Biochemist: What is the target, and where does the antibody sit?

Structural biologist: It is a DUF4440 domain-containing protein from Bacteroidota, possibly just one domain of it. The site combines a helix bearing both aromatic and charged side chains with neighbouring strands and loops. Every structure and outcome here is a computed prediction, with no laboratory measurement behind it.

Biochemist: The target sequence is: MADINDQIEQFFDAYEKRFADGLAGQEVGEDTASAFADFFVEASPMGIIGGKNDQEFRERVPQGYDFYRSIGITKMAIRQLDITELNELHYMVEVYWESFYEKDGQPGSIEFSVIYFLQHLNGALKVFAYITGDEQAVLKERGLV

The starting antibody Fv is: VH: QVQLVQSGAEVKKPGSSVKVSCKASGGLLIKYIISWVRQAPGQGLEWMGWIIVALGYKNYAQKFQGRVIITADESSNTAYMELNSLKSEDTAVYYCAKSNLHRIGFGMPGADTNLDIWGQGTMVTVSS VL: DIVLTQTPLSLPVSLGDQASISCRSSQSLLDKNGNSYLHWYLQKPGQSPKLLIYKVSKRYSGVPDRFSGSGSGTDFTLKISRVEAEDLGVYFCSQAKFIGAVTFGAGTKLELK

Predicted structure:
Amino acid sequence: MADINDQIEQFFDAYEKRFADGLAGQEVGEDTASAFADFFVEASPMGIIGGKNDQEFRERVPQGYDFYRSIGITKMAIRQLDITELNELHYMVEVYWESFYEKDGQPGSIEFSVIYFLQHLNGALKVFAYITGDEQAVLKERGLV
Amino acid sequence: QVQLVQSGAEVKKPGSSVKVSCKASGGLLIKYIISWVRQAPGQGLEWMGWIIVALGYKNYAQKFQGRVIITADESSNTAYMELNSLKSEDTAVYYCAKSNLHRIGFGMPGADTNLDIWGQGTMVTVSS
Amino acid sequence: DIVLTQTPLSLPVSLGDQASISCRSSQSLLDKNGNSYLHWYLQKPGQSPKLLIYKVSKRYSGVPDRFSGSGSGTDFTLKISRVEAEDLGVYFCSQAKFIGAVTFGAGTKLELK
């Protein structure tokens, strides 16, 4: 079996690839859903929101990519992963993202992090919670939103 | 149940500005996209723009670009639409209406795009 | 720029009639999942518009089952199986994708003969 750190790295390699595919206009709803538990929690400075990994969730994925394209995002890349084992089944992963954009013909990038909580159960990794809000703050600072 | 309550009717002179308010009750404005739609007497519905309240991200109809300013104040749970350089053809009932914003993972927004709750409308009369 | 064309603009009926209203889009409204974000509203005299049908065929809460929507791509239809007095007013179709302009049809006035 692959080492758990290798499995987590592969999980986020696939996660990054889905961003590239979705930004290019490919359908990624089912692949996106495969990364999430049946229920998950988003926490941010705006509060806590529960999510349900259902058909509506999968069908809305294209809207998220429409939003990113509308603010000029062209690429999402992972710069670093910091993996912390919480127990045998649960991992906290801080992912350092770089998001590339074009605004008024001028290229640029922003950096932010997201903390993901993963459960490793029955040979599968699933996101069951994540902490975000750093991206939104940087997007506002740069005038992209 | 969510309600959108708009400010009262206004009579304006050409060249002036109007700012219409839209207060949400029974719900938090940050959960919505607020659209502004107007209707001239005897005419159909004309979309002016919307705001994703949680993000402050706005989209204006091309016809109103440069004249309309849509904003929201989360602390008062109120959205606003300001229309500048008024003309007589701007005489209309102005509606606010909401769509539900959803989170689709990764911090990315999605939405129901239907306008499920509408304000009562604000008559703005521009007379020379 | 998406244009929605409604026909007819005026639809005189007798109570109990079946009514059919057409909405045609200048561009396909299909997304990659086969959904179309085409909605129907009713505006009764002196009132704000109210949502009837969303995403082509889904009835909003409290809307009677005599209302049905159908269509795909560019051609959409709202049907009323038996018109009642409370159904009189102006019907608007609308398209709205997330992150985009919202468009309304010109309206169809459903009125008594």
């Amino acid at each position: 079996m692959a080492d758990i750190n290798d499995q987590i790295e592969q999980f986020f390699d696939a996660y990054e690839k889905r961003f590239a595919d979705g930004l290019a206009g490919q359908e990624v709803g089912e692949d996106t859903a495969s990364a999430f538990a049946d229920f998950f929690v988003e926490a941010s400075p705006m509060g806590i929101i529960g999510g349900k990994n259902d058909q509506e969730f999968r069908e809305r994925v294209p809207q998220g990519y429409d939003f990113y394209r509308s603010i000029g995002i062209t690429k999402m890349a992972i710069r670093q992963l910091d993996i912390t084992e919480l127990n045998e089944l649960h991992y906290m992963v801080e992912v350092y993202w770089e998001s590339f954009y074009e605004k008024d013909g001028q290229p640029g990038s922003i950096e932010f992090s997201v903390i993901y909580f993963l459960q490793h159960l029955n040979g599968a990794l699933k996101v069951f919670a994540y902490i975000t809000g750093d991206e939104q703050a940087v997007l506002k600072e740069r005038g992209l939103v | 149940q969510v309600q959108l309550v708009q400010s009262g009717a206004e009579v304006k002179k050409p060249g002036s500005s109007v700012k219409v308010s839209c207060k949400a009750s029974g719900g938090l404005l940050i959960k919505y996209i607020i659209s502004w739609v107007r209707q001239a007497p005897g005419q159909g519905l004309e979309w002016m723009g919307w705001i994703i309240v949680a993000l402050g991200y706005k989209n204006y109809a091309q016809k109103f670009q440069g004249r309309v300013i849509i904003t929201a104040d989360e602390s008062s749970n109120t959205a606003y639409m300001e229309l500048n350089s008024l003309k007589s053809e701007d005489t209309a009932v102005y509606y606010c209406a909401k769509s539900n914003l959803h989170r689709i993972g990764f911090g990315m927004p999605g939405a129901d795009t239907n306008l499920d709750i509408w304000g009562q409308g604000t008559m703005v009369t521009v007379s020379s | 720029d998406i244009v929605l064309t409604q026909t007819p603009l005026s639809l005189p009926v007798s109570l109990g009639d079946q009514a059919s209203i057409s909405c045609r889009s200048s561009q396909s409204l299909l997304d990659k999942n086969g959904n179309s974000y085409l909605h129907w509203y009713l505006q009764k005299p002196g009132q704000s518009p109210k949502l009837l049908i969303y995403k082509v065929s889904k009835r909003y809460s409290g809307v009677p089952d005599r209302f049905s929507g159908s269509g795909s791509g560019t051609d959409f239809t709202l049907k009323i199986s038996r018109v009642e007095a409370e159904d009189l007013g102006v019907y608007f179709c609308s398209q709205a994708k997330f992150i985009g302009a919202v468009t309304f049809g010109a309206g169809t006035k459903l009125e008594l003969k």

Numbering runs sequentially along each chain. Antibody residues are marked heavy or light, and the others are the target's. What happens with heavy G105→Y + light F98→Y?

Structural biologist: Heavy G105, in CDR-H3, only grazes F36 and Y130, while light F98 rests against Q63. The pair ranks worse than the start. Heavy Y105 reaches Y15, F19, T32, F36 and Y65, and light Y98 keeps Q63. However, heavy I104 loses V61 and heavy D112 approaches the similarly charged E56, so the added bulk may displace the loop.

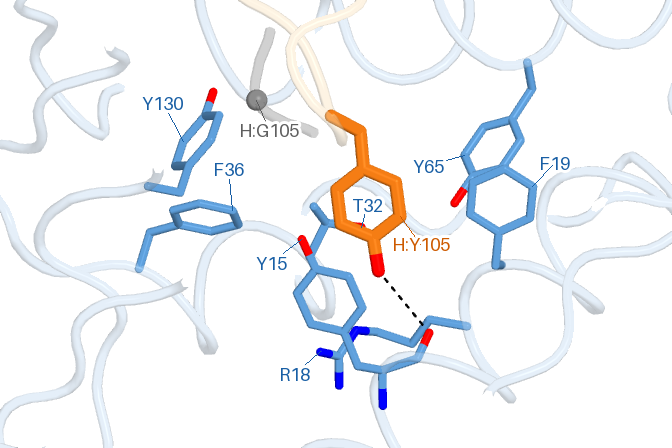
Heavy G105→Y near F19, F36 and Y65, with the old side chain gray, the new one orange and target residues blue. Dashes in these pictures mark polar contacts in a single prediction; the description keeps to bonds found in a majority of the models.

Biochemist: And heavy R103→G + light N33→Y?

Structural biologist: Heavy R103 lies against I49 and forms a salt bridge with E42. Light N33, in CDR-L1, hydrogen-bonds to the E59 backbone. This design is a better predicted binder and becomes the current lead. Light Y33 spreads across E27, R58, E59 and P62, hydrogen-bonding to E27 and the R58 backbone. Glycine gives up the salt bridge, and heavy I104 leaves F57, R60 and V61. The ring's broad contact or a more flexible CDR-H3 could be responsible.

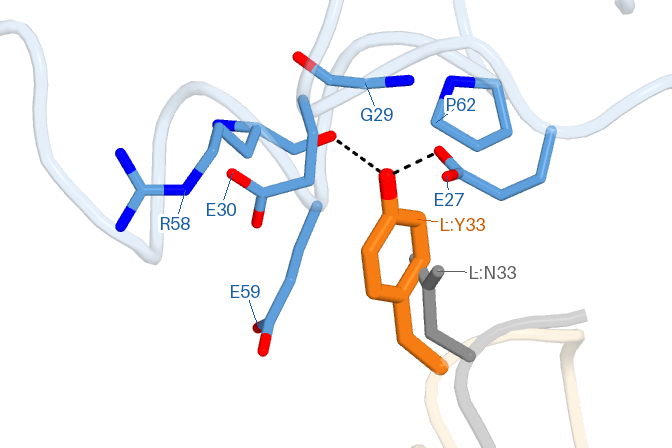
Light N33→Y beside E27, R58, E59 and P62.

Biochemist: What about heavy A111→S + light Y33→K?

Structural biologist: Heavy A111 makes a backbone hydrogen bond to Q63, and light Y33 covers the patch just described. The modelled interaction gets weaker. Serine keeps the backbone bond, but lysine touches only E59, the pose shifts, and heavy F106 loses M76, W97 and F112. Positive charge seems a poor replacement for the ring, even beside glutamates.

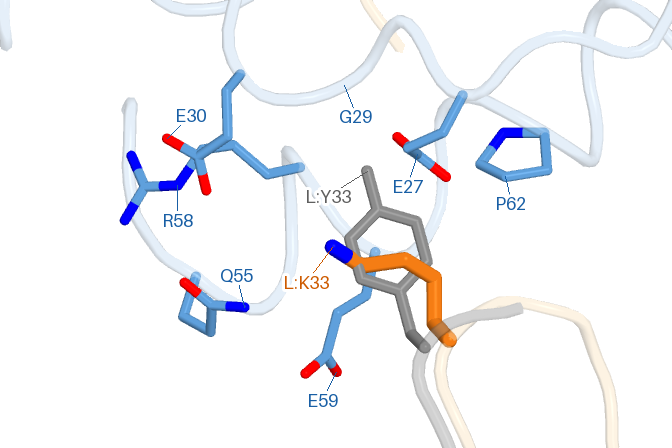
Light Y33→K near E27, E59 and P62.

Biochemist: How does heavy G110→S + light F98→M fare?

Structural biologist: Heavy G110 skims R60 and Q63, and light F98 leans on Q63. The combination underperforms in silico. Serine meets both neighbours more fully and methionine retains Q63, but heavy Y57 loses its hydrogen bond to S70, and heavy F106 loses M76 and F112. The cost may lie in those indirect changes.

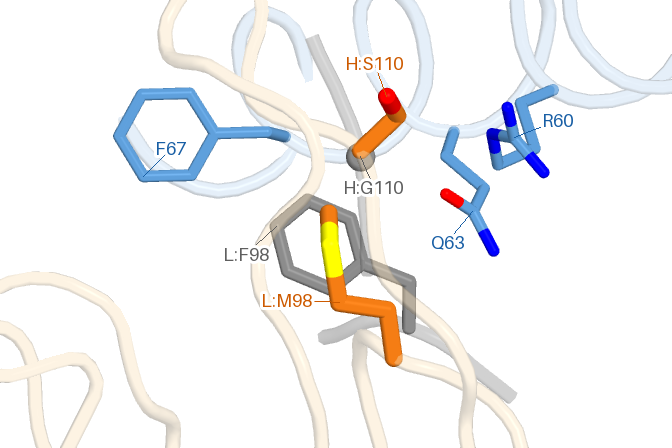
Light F98→M + heavy G110→S with R60, Q63 and F67.

Biochemist: What comes of heavy K31→R + heavy G107→A + heavy A111→S?

Structural biologist: Heavy K31, in CDR-H1, brushes M46 and I48, heavy G107 has no stable partner, and heavy A111 has its Q63 bond. The calculation favors this trio, making it the current lead. Arginine, with its extra donors, hydrogen-bonds to the backbones of M46 and I48. Alanine's methyl nestles against F36 and F57. Serine preserves its bond, and light Y37 gains one to Q63. Any of these could contribute, though the serine also appears in a poorer design.

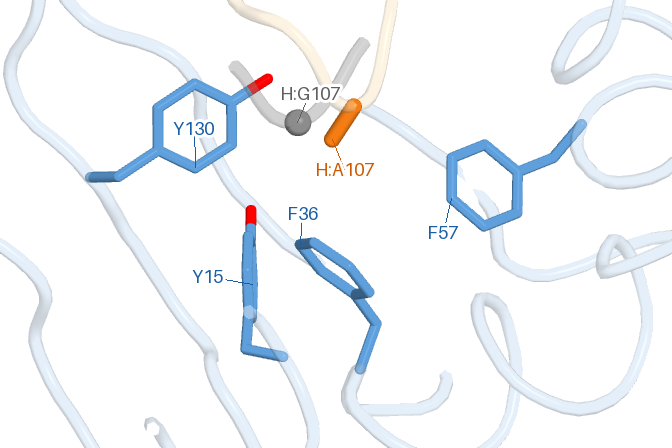
Heavy G107→A among Y15, F36, F57 and Y130.

Biochemist: Where does heavy A54→L + heavy L101→Y lead?

Structural biologist: Both original residues touch M46, and heavy A54, in CDR-H2, also makes a backbone hydrogen bond to K140. The result is a far poorer predicted binder. Heavy L54 keeps M46 and moves its bond to Q136, while heavy Y101 finds no lasting contact. Heavy I104 also loses its backbone bond to E42. Space around M46 may be too limited for these larger side chains.

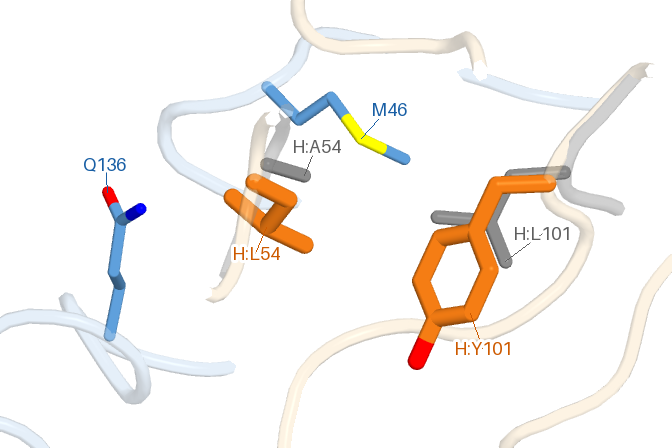
Heavy A54→L + heavy L101→Y with M46 and Q136.

Biochemist: Take heavy R31→K + light Y37→G.

Structural biologist: Heavy R31 hydrogen-bonds to the M46 and I48 backbones, and light Y37 to Q63. This version ranks worse. Lysine still touches M46 but makes neither bond, glycine loses Q63, and heavy A107 leaves F36 and F57. Keeping the charge apparently cannot preserve arginine's bonding, although the missing tyrosine may matter as much.

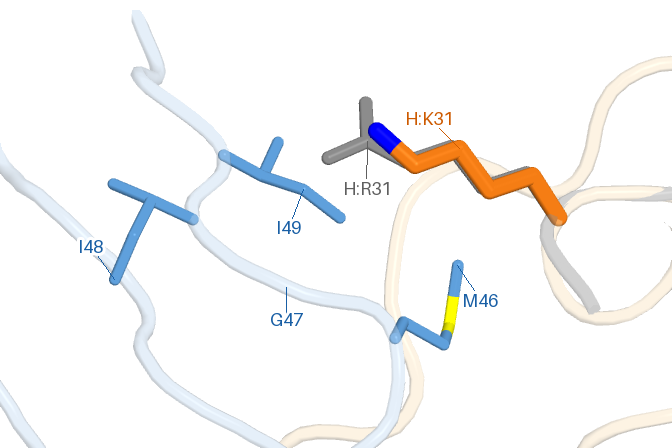
Heavy R31→K beside M46, G47, I48 and I49.

Biochemist: And with heavy R31→N + light Y33→D?

Structural biologist: Heavy R31 has those same backbone bonds, and light Y33 now lies against E27 and P62. The calculation disfavors the pair. Asparagine hardly reaches M46, probably being too short. Aspartate contacts E59 and P62, bringing negative charge to an acidic patch, and light D31 ends up near D66, another potential repulsion.

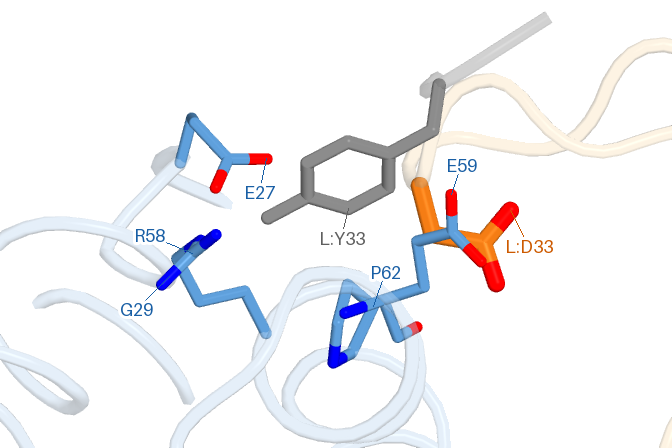
Light Y33→D near E27, E59 and P62.

Biochemist: What does heavy G105→S + heavy F106→A do?

Structural biologist: Heavy G105 now has a backbone hydrogen bond to E42, and heavy F106 sits among F19, Y65 and Y68. In silico, this underperforms the current lead. Serine loses the bond and makes only glancing contacts, while alanine retains just F19. The aromatic cluster likely needs a large partner, and glycine may best suit the neighbouring backbone.

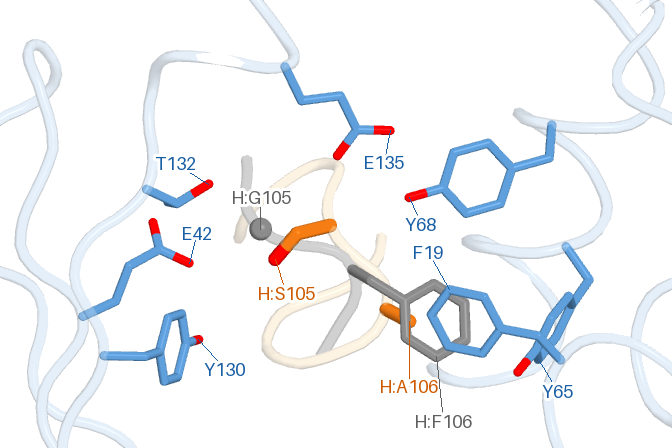
Heavy F106→A + heavy G105→S with F19, E42, Y65 and Y68.

Biochemist: How about heavy P109→M + light I99→V?

Structural biologist: Heavy P109 touches G64, and light I99, in CDR-L3, touches D66 and F67. The modelled interaction gets stronger, so both substitutions join the current lead. Methionine reaches F67 as well as G64, and valine keeps both contacts. Heavy F106 gains G64 and heavy M108 gains E42. A flexible hydrophobic side chain plausibly covers the helix better, though valine's share is unresolved.

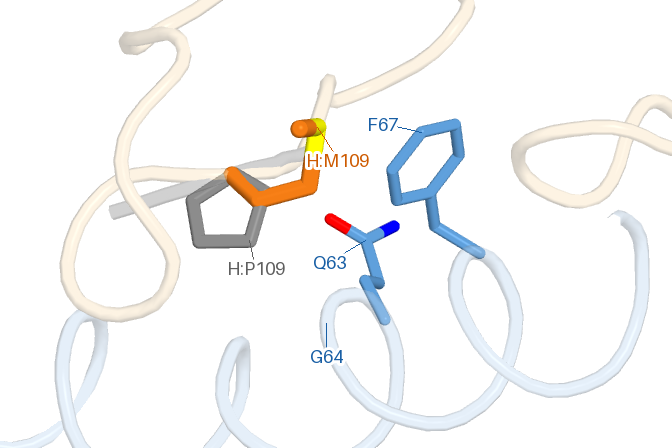
Heavy P109→M beside Q63, G64 and F67.

Biochemist: What follows from heavy A54→E + light K32→W + light Y33→W?

Structural biologist: Heavy A54 contacts M46 and K140, light K32 sits near the similarly charged R69, and light Y33 engages E27, E59 and P62. The design ranks far worse. Both tryptophans meet E27 and P62, and light W33 extends further, but the hydrogen bonds to E27 and K140 disappear. The pose shifts, separating heavy L101 from M46 and heavy I104 from S44 and Q136. Extra light-chain contact may come at the heavy chain's expense, or heavy E54 may fit badly.

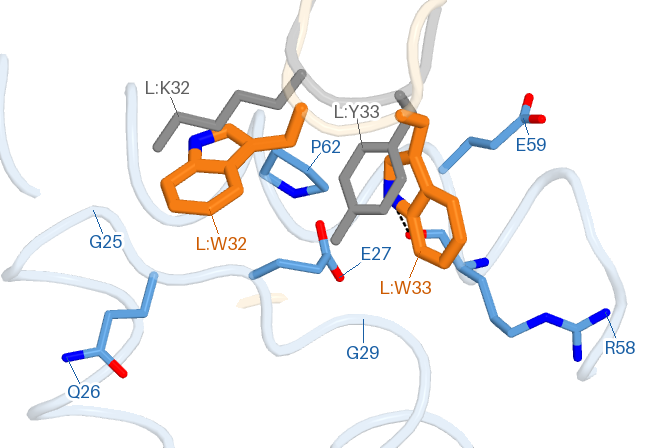
Light Y33→W + light K32→W near E27, R58, E59 and P62.

Biochemist: Consider heavy I104→N + light N35→L.

Structural biologist: Heavy I104 lies against S44, M46 and Q136, with backbone hydrogen bonds to E42 and Q136. Light N35 hydrogen-bonds to E59. This is a poorer predicted binder. Heavy N104 adds bonds to the E42 and G47 backbones but loses Q136, and leucine can touch E59 without bonding. Heavy R31 and heavy G105 also lose bonds, so the new polar network seems to displace a more useful one.

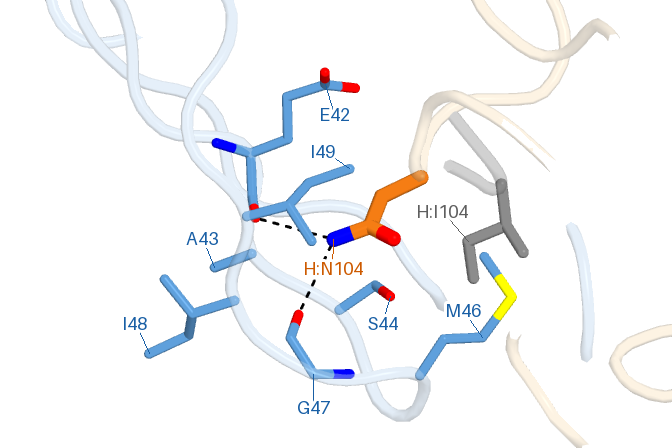
Heavy I104→N with E42, S44, M46, G47 and I49.

Biochemist: What is the outcome of heavy I30→V + light F98→A?

Structural biologist: Heavy I30 touches M46, and light F98 touches Q63. The modelled interaction gets much weaker. Both smaller residues keep their partners, so their own contacts do not explain it. The pose shifts, heavy R31 and heavy L101 lose contact with M46, and heavy Y57 loses a bond to S70. The original side chains may help position the loops.

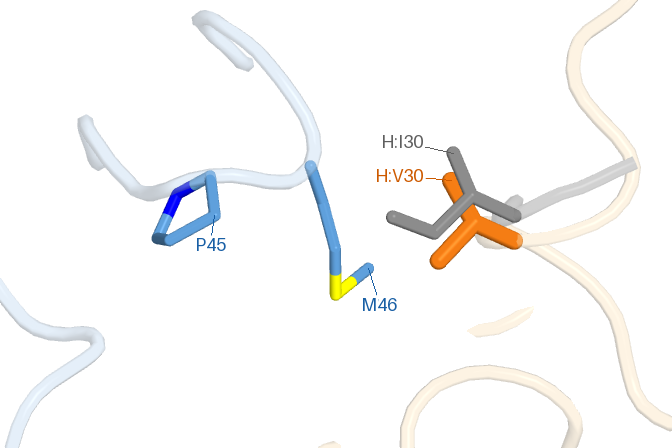
Heavy I30→V beside P45 and M46.

Biochemist: And heavy Y57→F + heavy L101→P?

Structural biologist: Heavy Y57 nestles against F67, I71 and V145 and hydrogen-bonds to the side chain and backbone of S70. Heavy L101 touches M46. The pair is disfavored by the calculation. Phenylalanine keeps the hydrophobic contacts but, lacking a hydroxyl, loses both bonds. Proline scarcely meets M46, and heavy I30 loses it too. Either deficit could account for the result.

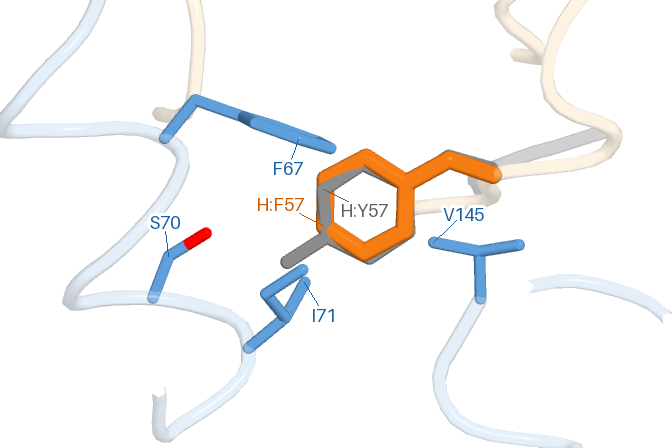
Heavy Y57→F with F67, S70, I71 and V145.

Biochemist: Which design comes out best overall?

Structural biologist: The one carrying heavy K31→R + heavy R103→G + heavy G107→A + heavy P109→M + heavy A111→S + light N33→Y + light I99→V. It ranks far better than the start, and its interface is predicted with confidence.

Its sequence is: VH: QVQLVQSGAEVKKPGSSVKVSCKASGGLLIRYIISWVRQAPGQGLEWMGWIIVALGYKNYAQKFQGRVIITADESSNTAYMELNSLKSEDTAVYYCAKSNLHGIGFAMMGSDTNLDIWGQGTMVTVSS VL: DIVLTQTPLSLPVSLGDQASISCRSSQSLLDKYGNSYLHWYLQKPGQSPKLLIYKVSKRYSGVPDRFSGSGSGTDFTLKISRVEAEDLGVYFCSQAKFVGAVTFGAGTKLELK

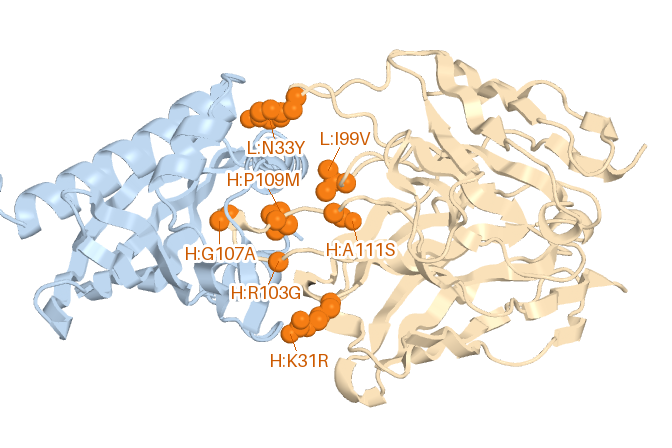
The final complex, with the target pale blue, the antibody pale orange and side chains that differ from the start as orange spheres.

Biochemist: So what does this target want from a binder?

Structural biologist: The predictions favor a hydrophobic CDR-H3: aromatic heavy F106 against F19, Y65 and Y68, small heavy A107 against F36 and F57, heavy M108 against F40, and heavy M109 against F67. Heavy I104 and heavy G105 supply backbone bonds to E42. Around M46, they favor aliphatic heavy I30 and heavy L101, small heavy A54, and heavy R31 reaching the target backbone. Tyrosines at heavy 57, light 33 and light 37 bond to S70, E27 and Q63 respectively, supported by polar light N35 at E59 and light F98 against Q63.

They disfavor enlarging heavy 54, 105 or 110, shrinking heavy 106, replacing light F98, and putting charge or tryptophan at light 33. Because the substitutions come in groups, each preference is an inference. Across the trials, extra local contact tends not to pay in the predictions when established contacts elsewhere are lost.